Designing a minibinder against SigX

The target is SigX, an ECF family RNA polymerase sigma subunit from Peptoniphilus.

Target sequence: MTDSESFKSIDSEQLYEIYFDRIYKFVSHRILHKEDAEDLSAEVFMRLSEKLNSYDSTKGTLDTWVFRITRNMITDYYRKSNVKETCSIYDFANFIKFEKHVEENIEKQEEYEYLEKAVRSLSDKEQEIISMKFGAGLGNKEISELMDIGYSNVTVILHRAIKKIRKRLEEYYGE

Starting binder: NDDEEESRAAEQALSLARSISEDDEPTSEDAKQIFSAVRKAARSPSDDALLGVVFFAVLFFRRR

All structures and binding effects here are computed predictions, not experimental measurements.

What do Ala31→Trp and Ala41→Tyr do to the starting binder, our first template? The alanines only graze target Phe95 and Arg166, respectively. The predicted loss is large, with no reliable binding pose. One or both bulky rings may not fit.

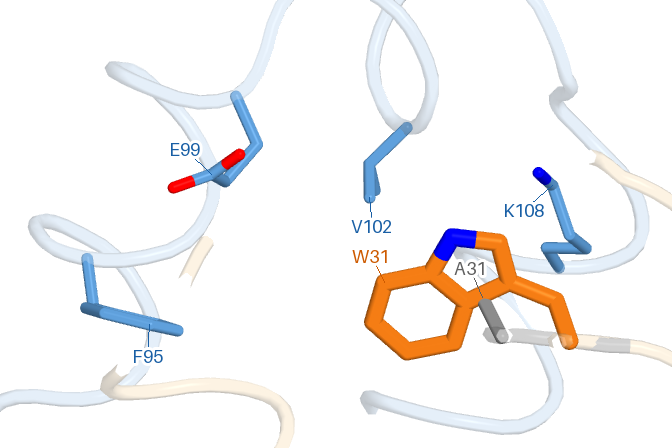
Ala31→Trp near target Phe95 and Lys108, with the old side chain gray, the new one orange and target residues blue. The close-ups each come from a single predicted structure, whose polar contacts are dashed; the text follows the consensus of the predictions, so the two can differ.

What if Ala31→Trp is paired with Arg62→Trp? Arg62 hydrogen-bonds to the backbone of target His29 and rests against Leu32. The mutant ranks about level with the template. Trp62 meets target Ser28, Lys34, Ala37 and Phe95 and bonds to the Leu32 backbone, while Trp31 finds no lasting partner. Since Trp31 is tolerated here, Tyr41 is the likelier cause of the previous loss.

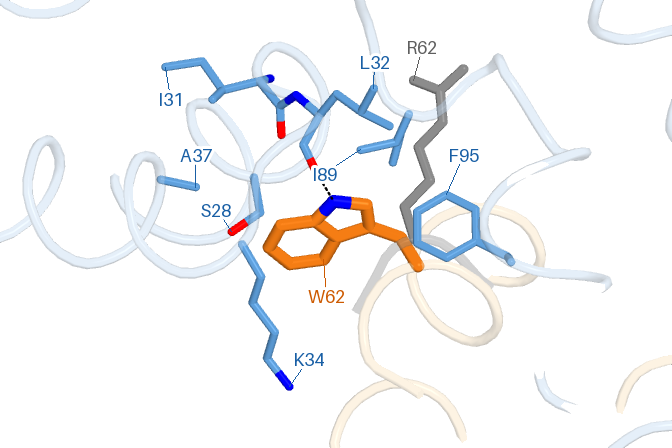
Arg62→Trp among target Ser28, Leu32, Lys34 and Phe95.

How do Pro26→Arg, Val38→Arg, Pro45→Tyr and Asp47→Thr fare? The prolines brush target Phe98 and Arg166, Val38 touches Leu169, and Asp47 lies against Ile162 and forms a salt bridge with Arg166. The modelled interface deteriorates sharply, leaving no trustworthy pose. Losing the bridge and placing a charge beside a leucine are both plausible causes.

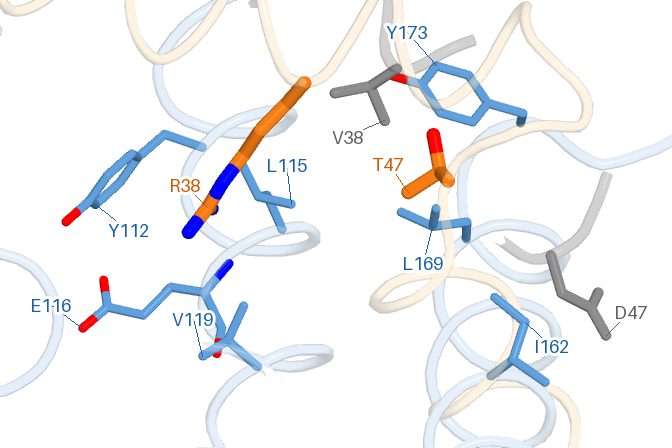
Val38→Arg and Asp47→Thr, overlaid on the template's pose, near target Ile162 and Leu169.

What follows from Phe35→Ile and Pro45→Arg? On helix 2, Phe35 covers target Glu111, Tyr112 and Leu115, while loop residue Pro45 skims Arg166. The ranking hardly moves. Ile35 keeps only Glu111 and Arg45 stays peripheral, suggesting that the ring at 35 is dispensable.

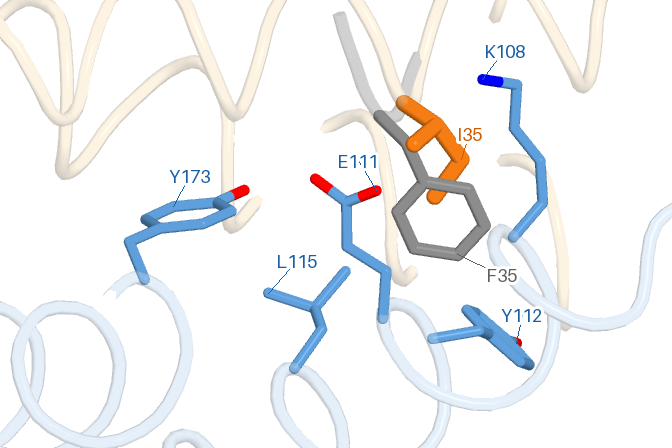
Phe35→Ile beside target Glu111, Tyr112 and Leu115.

What about Glu22→Ile, Asp47→Phe, Leu51→Ile and Phe61→Val? The acids pair with target Lys25 and Arg166. On helix 3, Leu51 nestles among target Ile130, Phe134 and Ile162, and Phe61 meets Phe95, Tyr112 and Leu115. This set is predicted to destabilize the complex severely, and no dependable pose emerges. It removes charge pairing and reshapes hydrophobic side chains together, so the blame cannot be assigned.

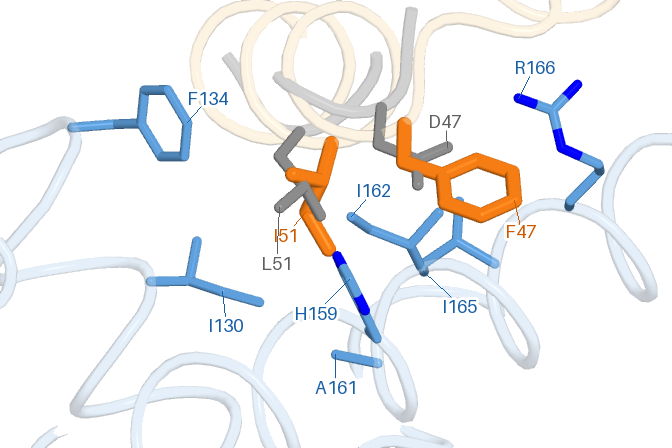
Leu51→Ile and Asp47→Phe near target Ile130, Phe134, Ile162 and Arg166.

Where do Ser44→Thr, Leu50→Ala, Phe61→Met and Arg62→Tyr lead? Ser44 makes a backbone hydrogen bond with target Arg166, Leu50 leans on Ile165 and Arg166, Phe61 on Phe95, Tyr112 and Leu115, and Arg62 on His29 and Leu32. The mutant ranks worse. Thr44 keeps its bond, Met61 loses Phe95, and Tyr62 engages target Ile31, Leu32, Ile89 and Phe92. Ala50 reaches only Ile162, so thinner hydrophobic packing may outweigh the tyrosine's contacts.

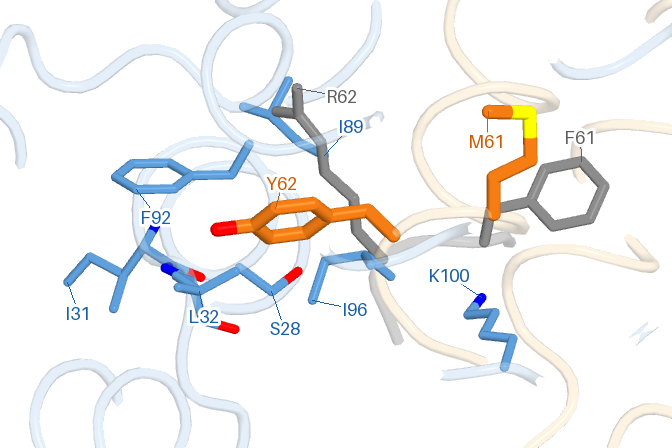
Arg62→Tyr and Phe61→Met near target Ile31, Leu32, Ile89 and Phe92.

What is the effect of Lys32→Leu with Leu51→Tyr? Binder Lys32 pairs with target Glu104 and touches Lys108, and Leu51 occupies the hydrophobic patch around Phe134. The result is a large predicted loss, without a credible pose. Tyrosine may be too long and polar for that patch, though the missing lysine could also matter.

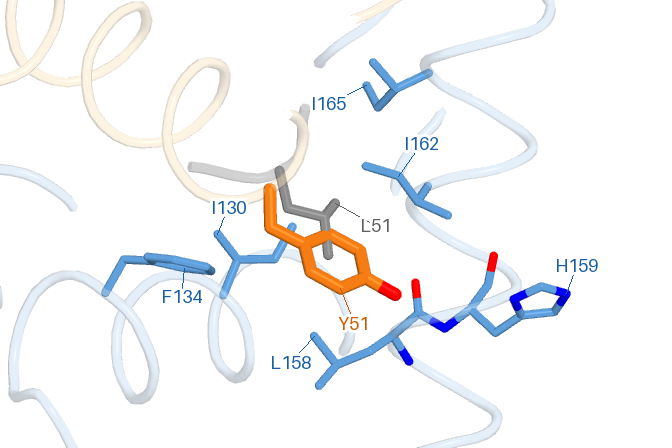
Leu51→Tyr facing target Ile130, Phe134 and Ile162.

How does the binder respond to Ser28→Arg, Phe35→Ile, Asp47→Asn and Leu51→Ala? Binder Ser28 has a backbone hydrogen bond with target Lys108, Phe35 sits by Tyr112, Asp47 pairs with Arg166, and Leu51 spans Ile130, Phe134 and Ile162. The modelled interaction gets weaker. Arg28 merely grazes target Asn105, Asn47 trades the salt bridge for a hydrogen bond to His159, and Ala51 falls short of Ile130. Ile35, here against Glu111 and Tyr112, was tolerated earlier, which points to the other mutations.

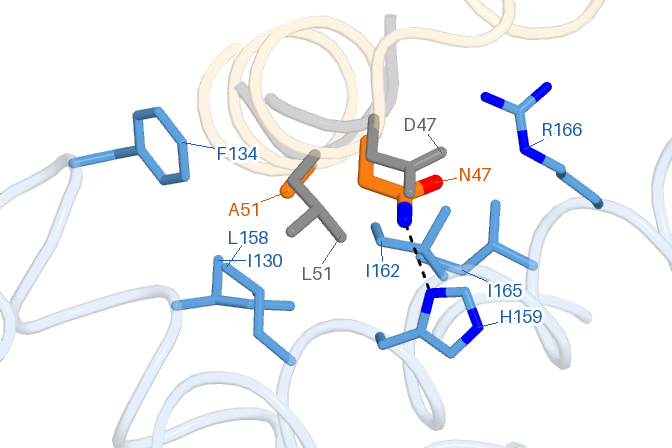
Leu51→Ala and Asp47→Asn near target Ile130, His159, Ile162 and Arg166.

What comes of Ala42→Leu and Ser46→Asn? On helix 2, Ala42 touches target Leu169 and has a backbone hydrogen bond with Arg166, a residue that Ser46 only brushes. The modelled interface improves, and this mutant becomes the template. Leu42 keeps the bond and spreads over Arg166, Leu169, Glu170 and Tyr173, while Asn46 remains marginal. Broader coverage of this target helix may help, although the mutations are not tested singly.

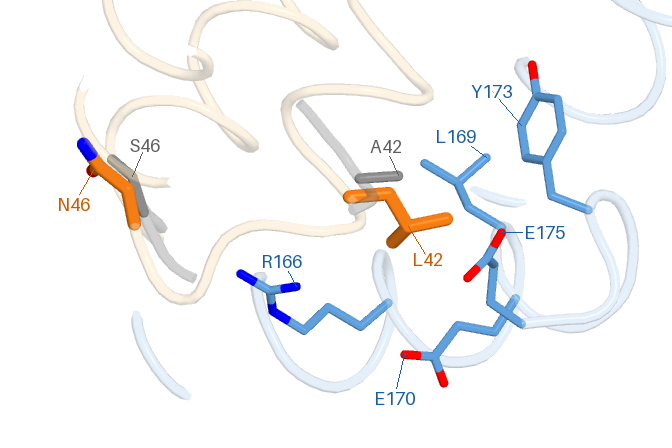
Ala42→Leu and Ser46→Asn beside target Arg166, Leu169, Glu170 and Tyr173.

What happens with Ser44→Glu and Asp48→Ala? Ser44 makes its backbone bond with target Arg166, and Asp48 lightly touches Lys133 and Phe134. The mutant ranks far worse and has no convincing pose. The contacts do not explain this, but the old residues may support the turn into helix 3.

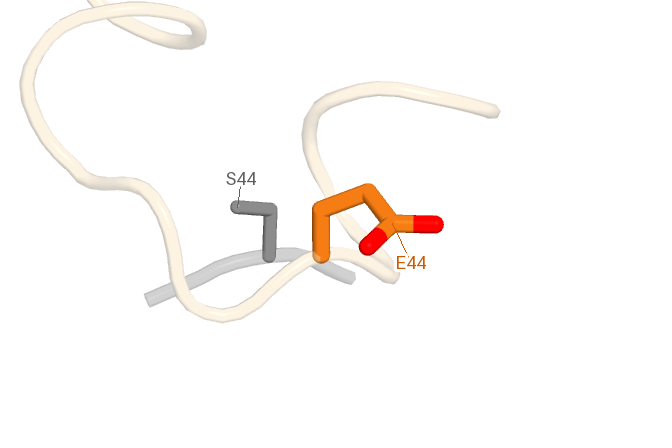
Ser44→Glu, with no target residue close enough to be drawn.

How do Glu22→Asp and Leu42→Ala compare with the template? Glu22 lies along target Lys25 in a salt bridge, and Leu42 covers the surface from Arg166 to Tyr173. The prediction is essentially unchanged, and the template stays. Asp22 preserves the bridge, and Ala42 retains only the backbone bond. The leucine's extra packing therefore cannot safely be credited with the earlier gain.

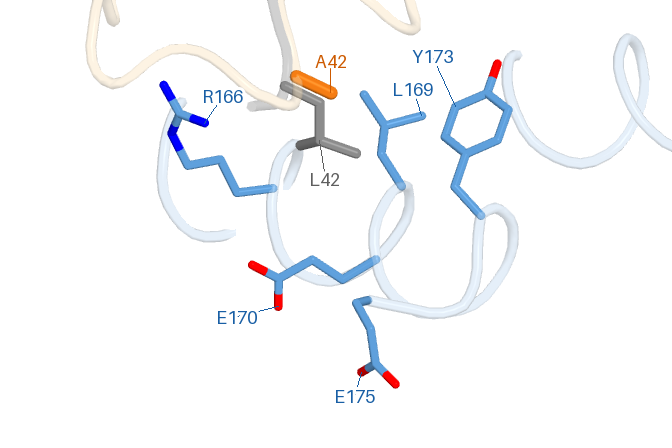
Leu42→Ala beside target Arg166, Leu169 and Tyr173.

What results from Gln12→Lys, Phe35→Leu, Val58→Thr and Arg64→Gln? Gln12 has no stable target partner, Phe35 touches target Glu111 and Tyr112, Val58 touches His29 and Leu115, and Arg64 sits near the like-charged Lys34. They are predicted to stabilize the complex, and all carry forward into a new template. Lys12 stays uninvolved, Leu35 meets target Lys108 and Glu111, Thr58 keeps His29, and Gln64 skims Phe95. Relief of charge repulsion is a plausible contributor, but no mutant isolates it.

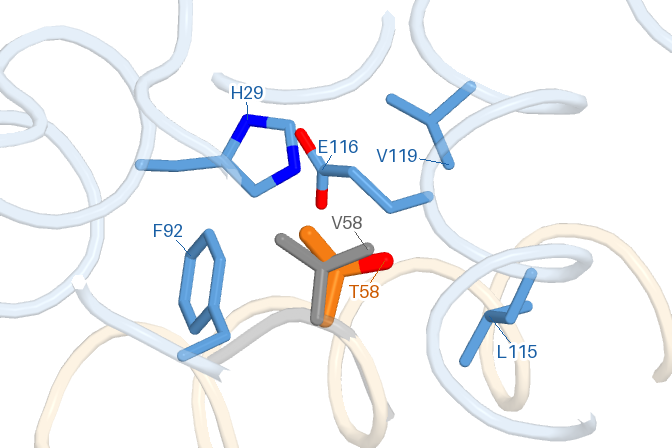
Val58→Thr near target His29, Leu115 and Glu116.

What do Leu42→Ile, Leu50→Trp, Phe55→Leu and Phe56→Ser bring? Leu42 and Leu50 lie along the target helix bearing Arg166. Phe55 reaches target Lys25, His29, Ile130, Ser131, Phe134 and Gly135, and Phe56 touches Lys25. The modelled interaction gets much weaker, and the binder changes position. Trp50 adds Ile162, but Ile42 keeps only Leu169 and Tyr173, Leu55 only Ile130 and Phe134, and Ser56 nothing lasting. The ring at 55 may be needed to link two target surfaces.

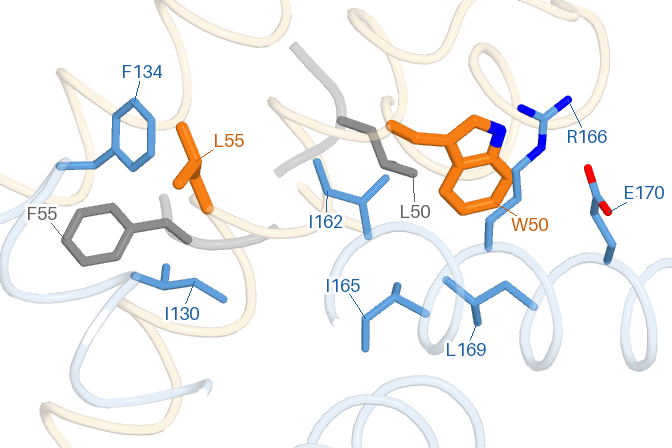
Phe55→Leu and Leu50→Trp near target Ile130, Phe134, Ile162 and Ile165.

How do Ser28→Lys, Leu42→Pro, Asp47→Lys and Val54→Ala play out? Binder Ser28 grazes target Lys108, Leu42 and Asp47 both engage Arg166, and Val54 rests on Leu115 and Ile165. A large predicted loss follows, with no settled pose. Proline could distort helix 2, the lysines could repel their positive neighbours, and alanine could leave a cavity.

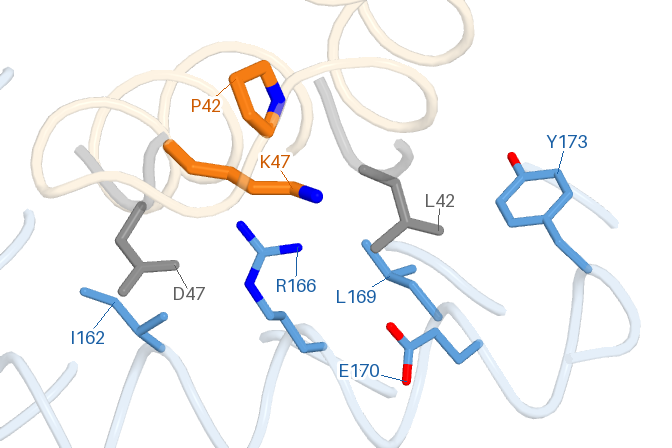
Leu42→Pro and Asp47→Lys, overlaid on the template's pose, near target Ile162, Arg166 and Leu169.

What about Arg39→Asn, Phe56→Ala, Phe61→Leu and Gln64→Arg? Arg39 pairs with target Glu111 and lies against Tyr173, Phe56 touches Lys25, Phe61 touches Tyr112, and Gln64 brushes Phe95. The mutant ranks far worse and docks differently. Asn39 loses the salt bridge and Ala56 disengages, while Leu61 moves to target Ile96 and Arg64 to Lys97 and Phe98. Binder Glu22 also lets go of Lys25, so several anchors seem to give way together.

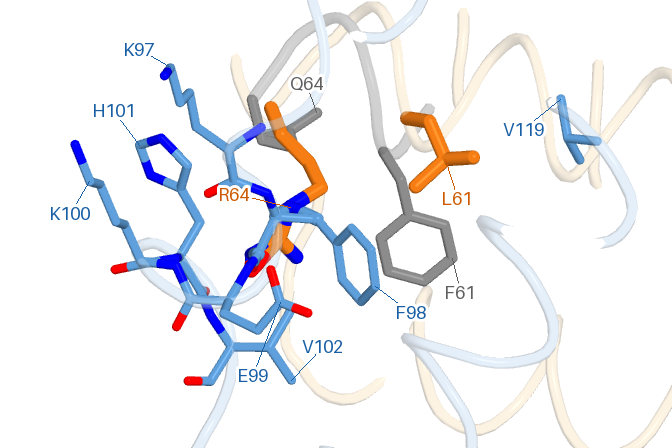
Phe61→Leu and Gln64→Arg, with the template overlaid on the mutant's pose, near target Lys97 and Phe98.

What is the outcome of Phe56→Met, Ala57→Pro, Leu59→Met and Arg63→Glu? Phe56 and Leu59 meet target Lys25, Leu59 also touches Ser28, and Ala57 grazes Leu115. Arg63 rests on target Tyr24 and has a backbone bond with Lys34. The modelled interface deteriorates greatly as the binder is displaced. Met56 only skims target Phe134, Pro57 and Met59 have no lasting partners, and Glu63 moves to Phe98. A proline inside helix 3 may disrupt the main binding face.

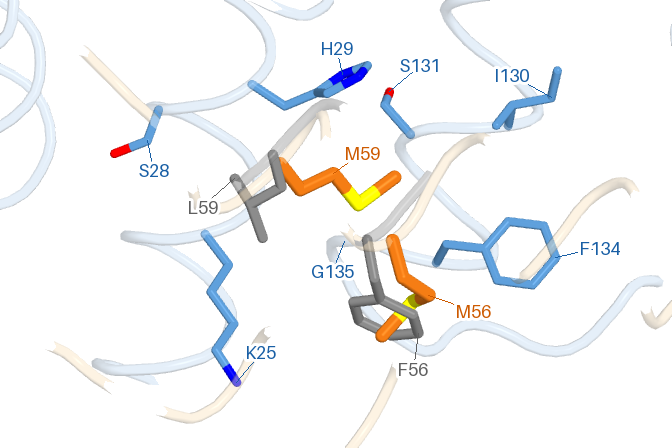
Leu59→Met and Phe56→Met near target Lys25, Ser28 and Phe134.

What do Asp47→Thr, Leu50→Ile, Leu51→His and Phe55→Trp do? Asp47 pairs with target Arg166, Leu50 touches Ile165 and Arg166, and Leu51 and Phe55 share Ile130 and Phe134. They are predicted to destabilize the complex heavily, leaving the pose unresolved. A lost salt bridge, a polar histidine among hydrophobic residues and a larger ring could each contribute.

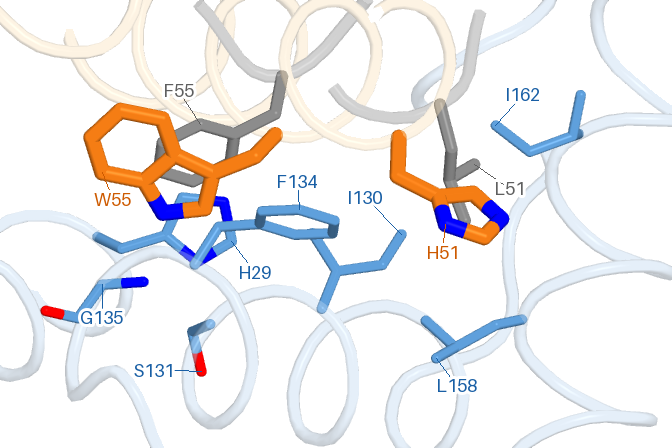
Phe55→Trp and Leu51→His near target His29, Ile130, Phe134 and Ile162.

The best design carries Gln12→Lys, Phe35→Leu, Ala42→Leu, Ser46→Asn, Val58→Thr and Arg64→Gln. It ranks better than the start, and its interface is predicted with confidence.

Final binder: NDDEEESRAAEKALSLARSISEDDEPTSEDAKQILSAVRKALRSPNDDALLGVVFFATLFFRRQ

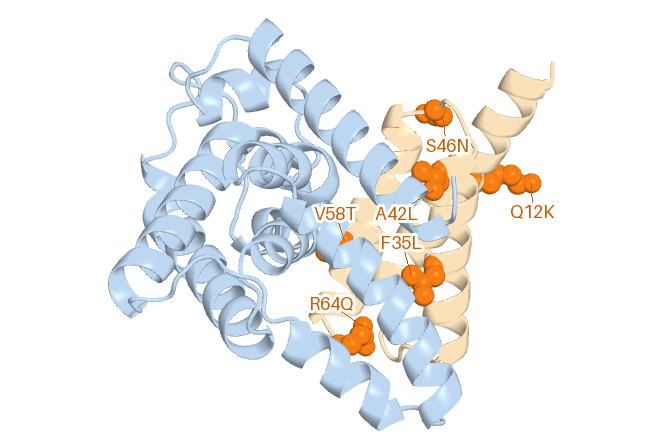
The final complex, with the target pale blue, the binder pale orange and side chains that differ from the start as orange spheres.

The predictions favor an intact helix 3 with fitted hydrophobic side chains: Leu50, Leu51, Val54 and Phe55 against target Ile130, Phe134, Ile162 and Ile165, and Phe56 and Leu59 by target Lys25. Around these they favor complementary charges, with Asp47 for target Arg166, Arg39 for Glu111, and an acid at 22 for Lys25. Every mutant altering binder position 47, 50, 51, 55 or 56 ranks worse, though always with other mutations present.

There is more freedom at binder position 35, where leucine or isoleucine serves, and at 42, which accepts alanine or leucine. Threonine at 58 and a neutral residue at 64 accompany a predicted gain. The models argue against prolines within the binding helices, polar or resized side chains in the hydrophobic core, and positive charges facing the target's lysines and arginines.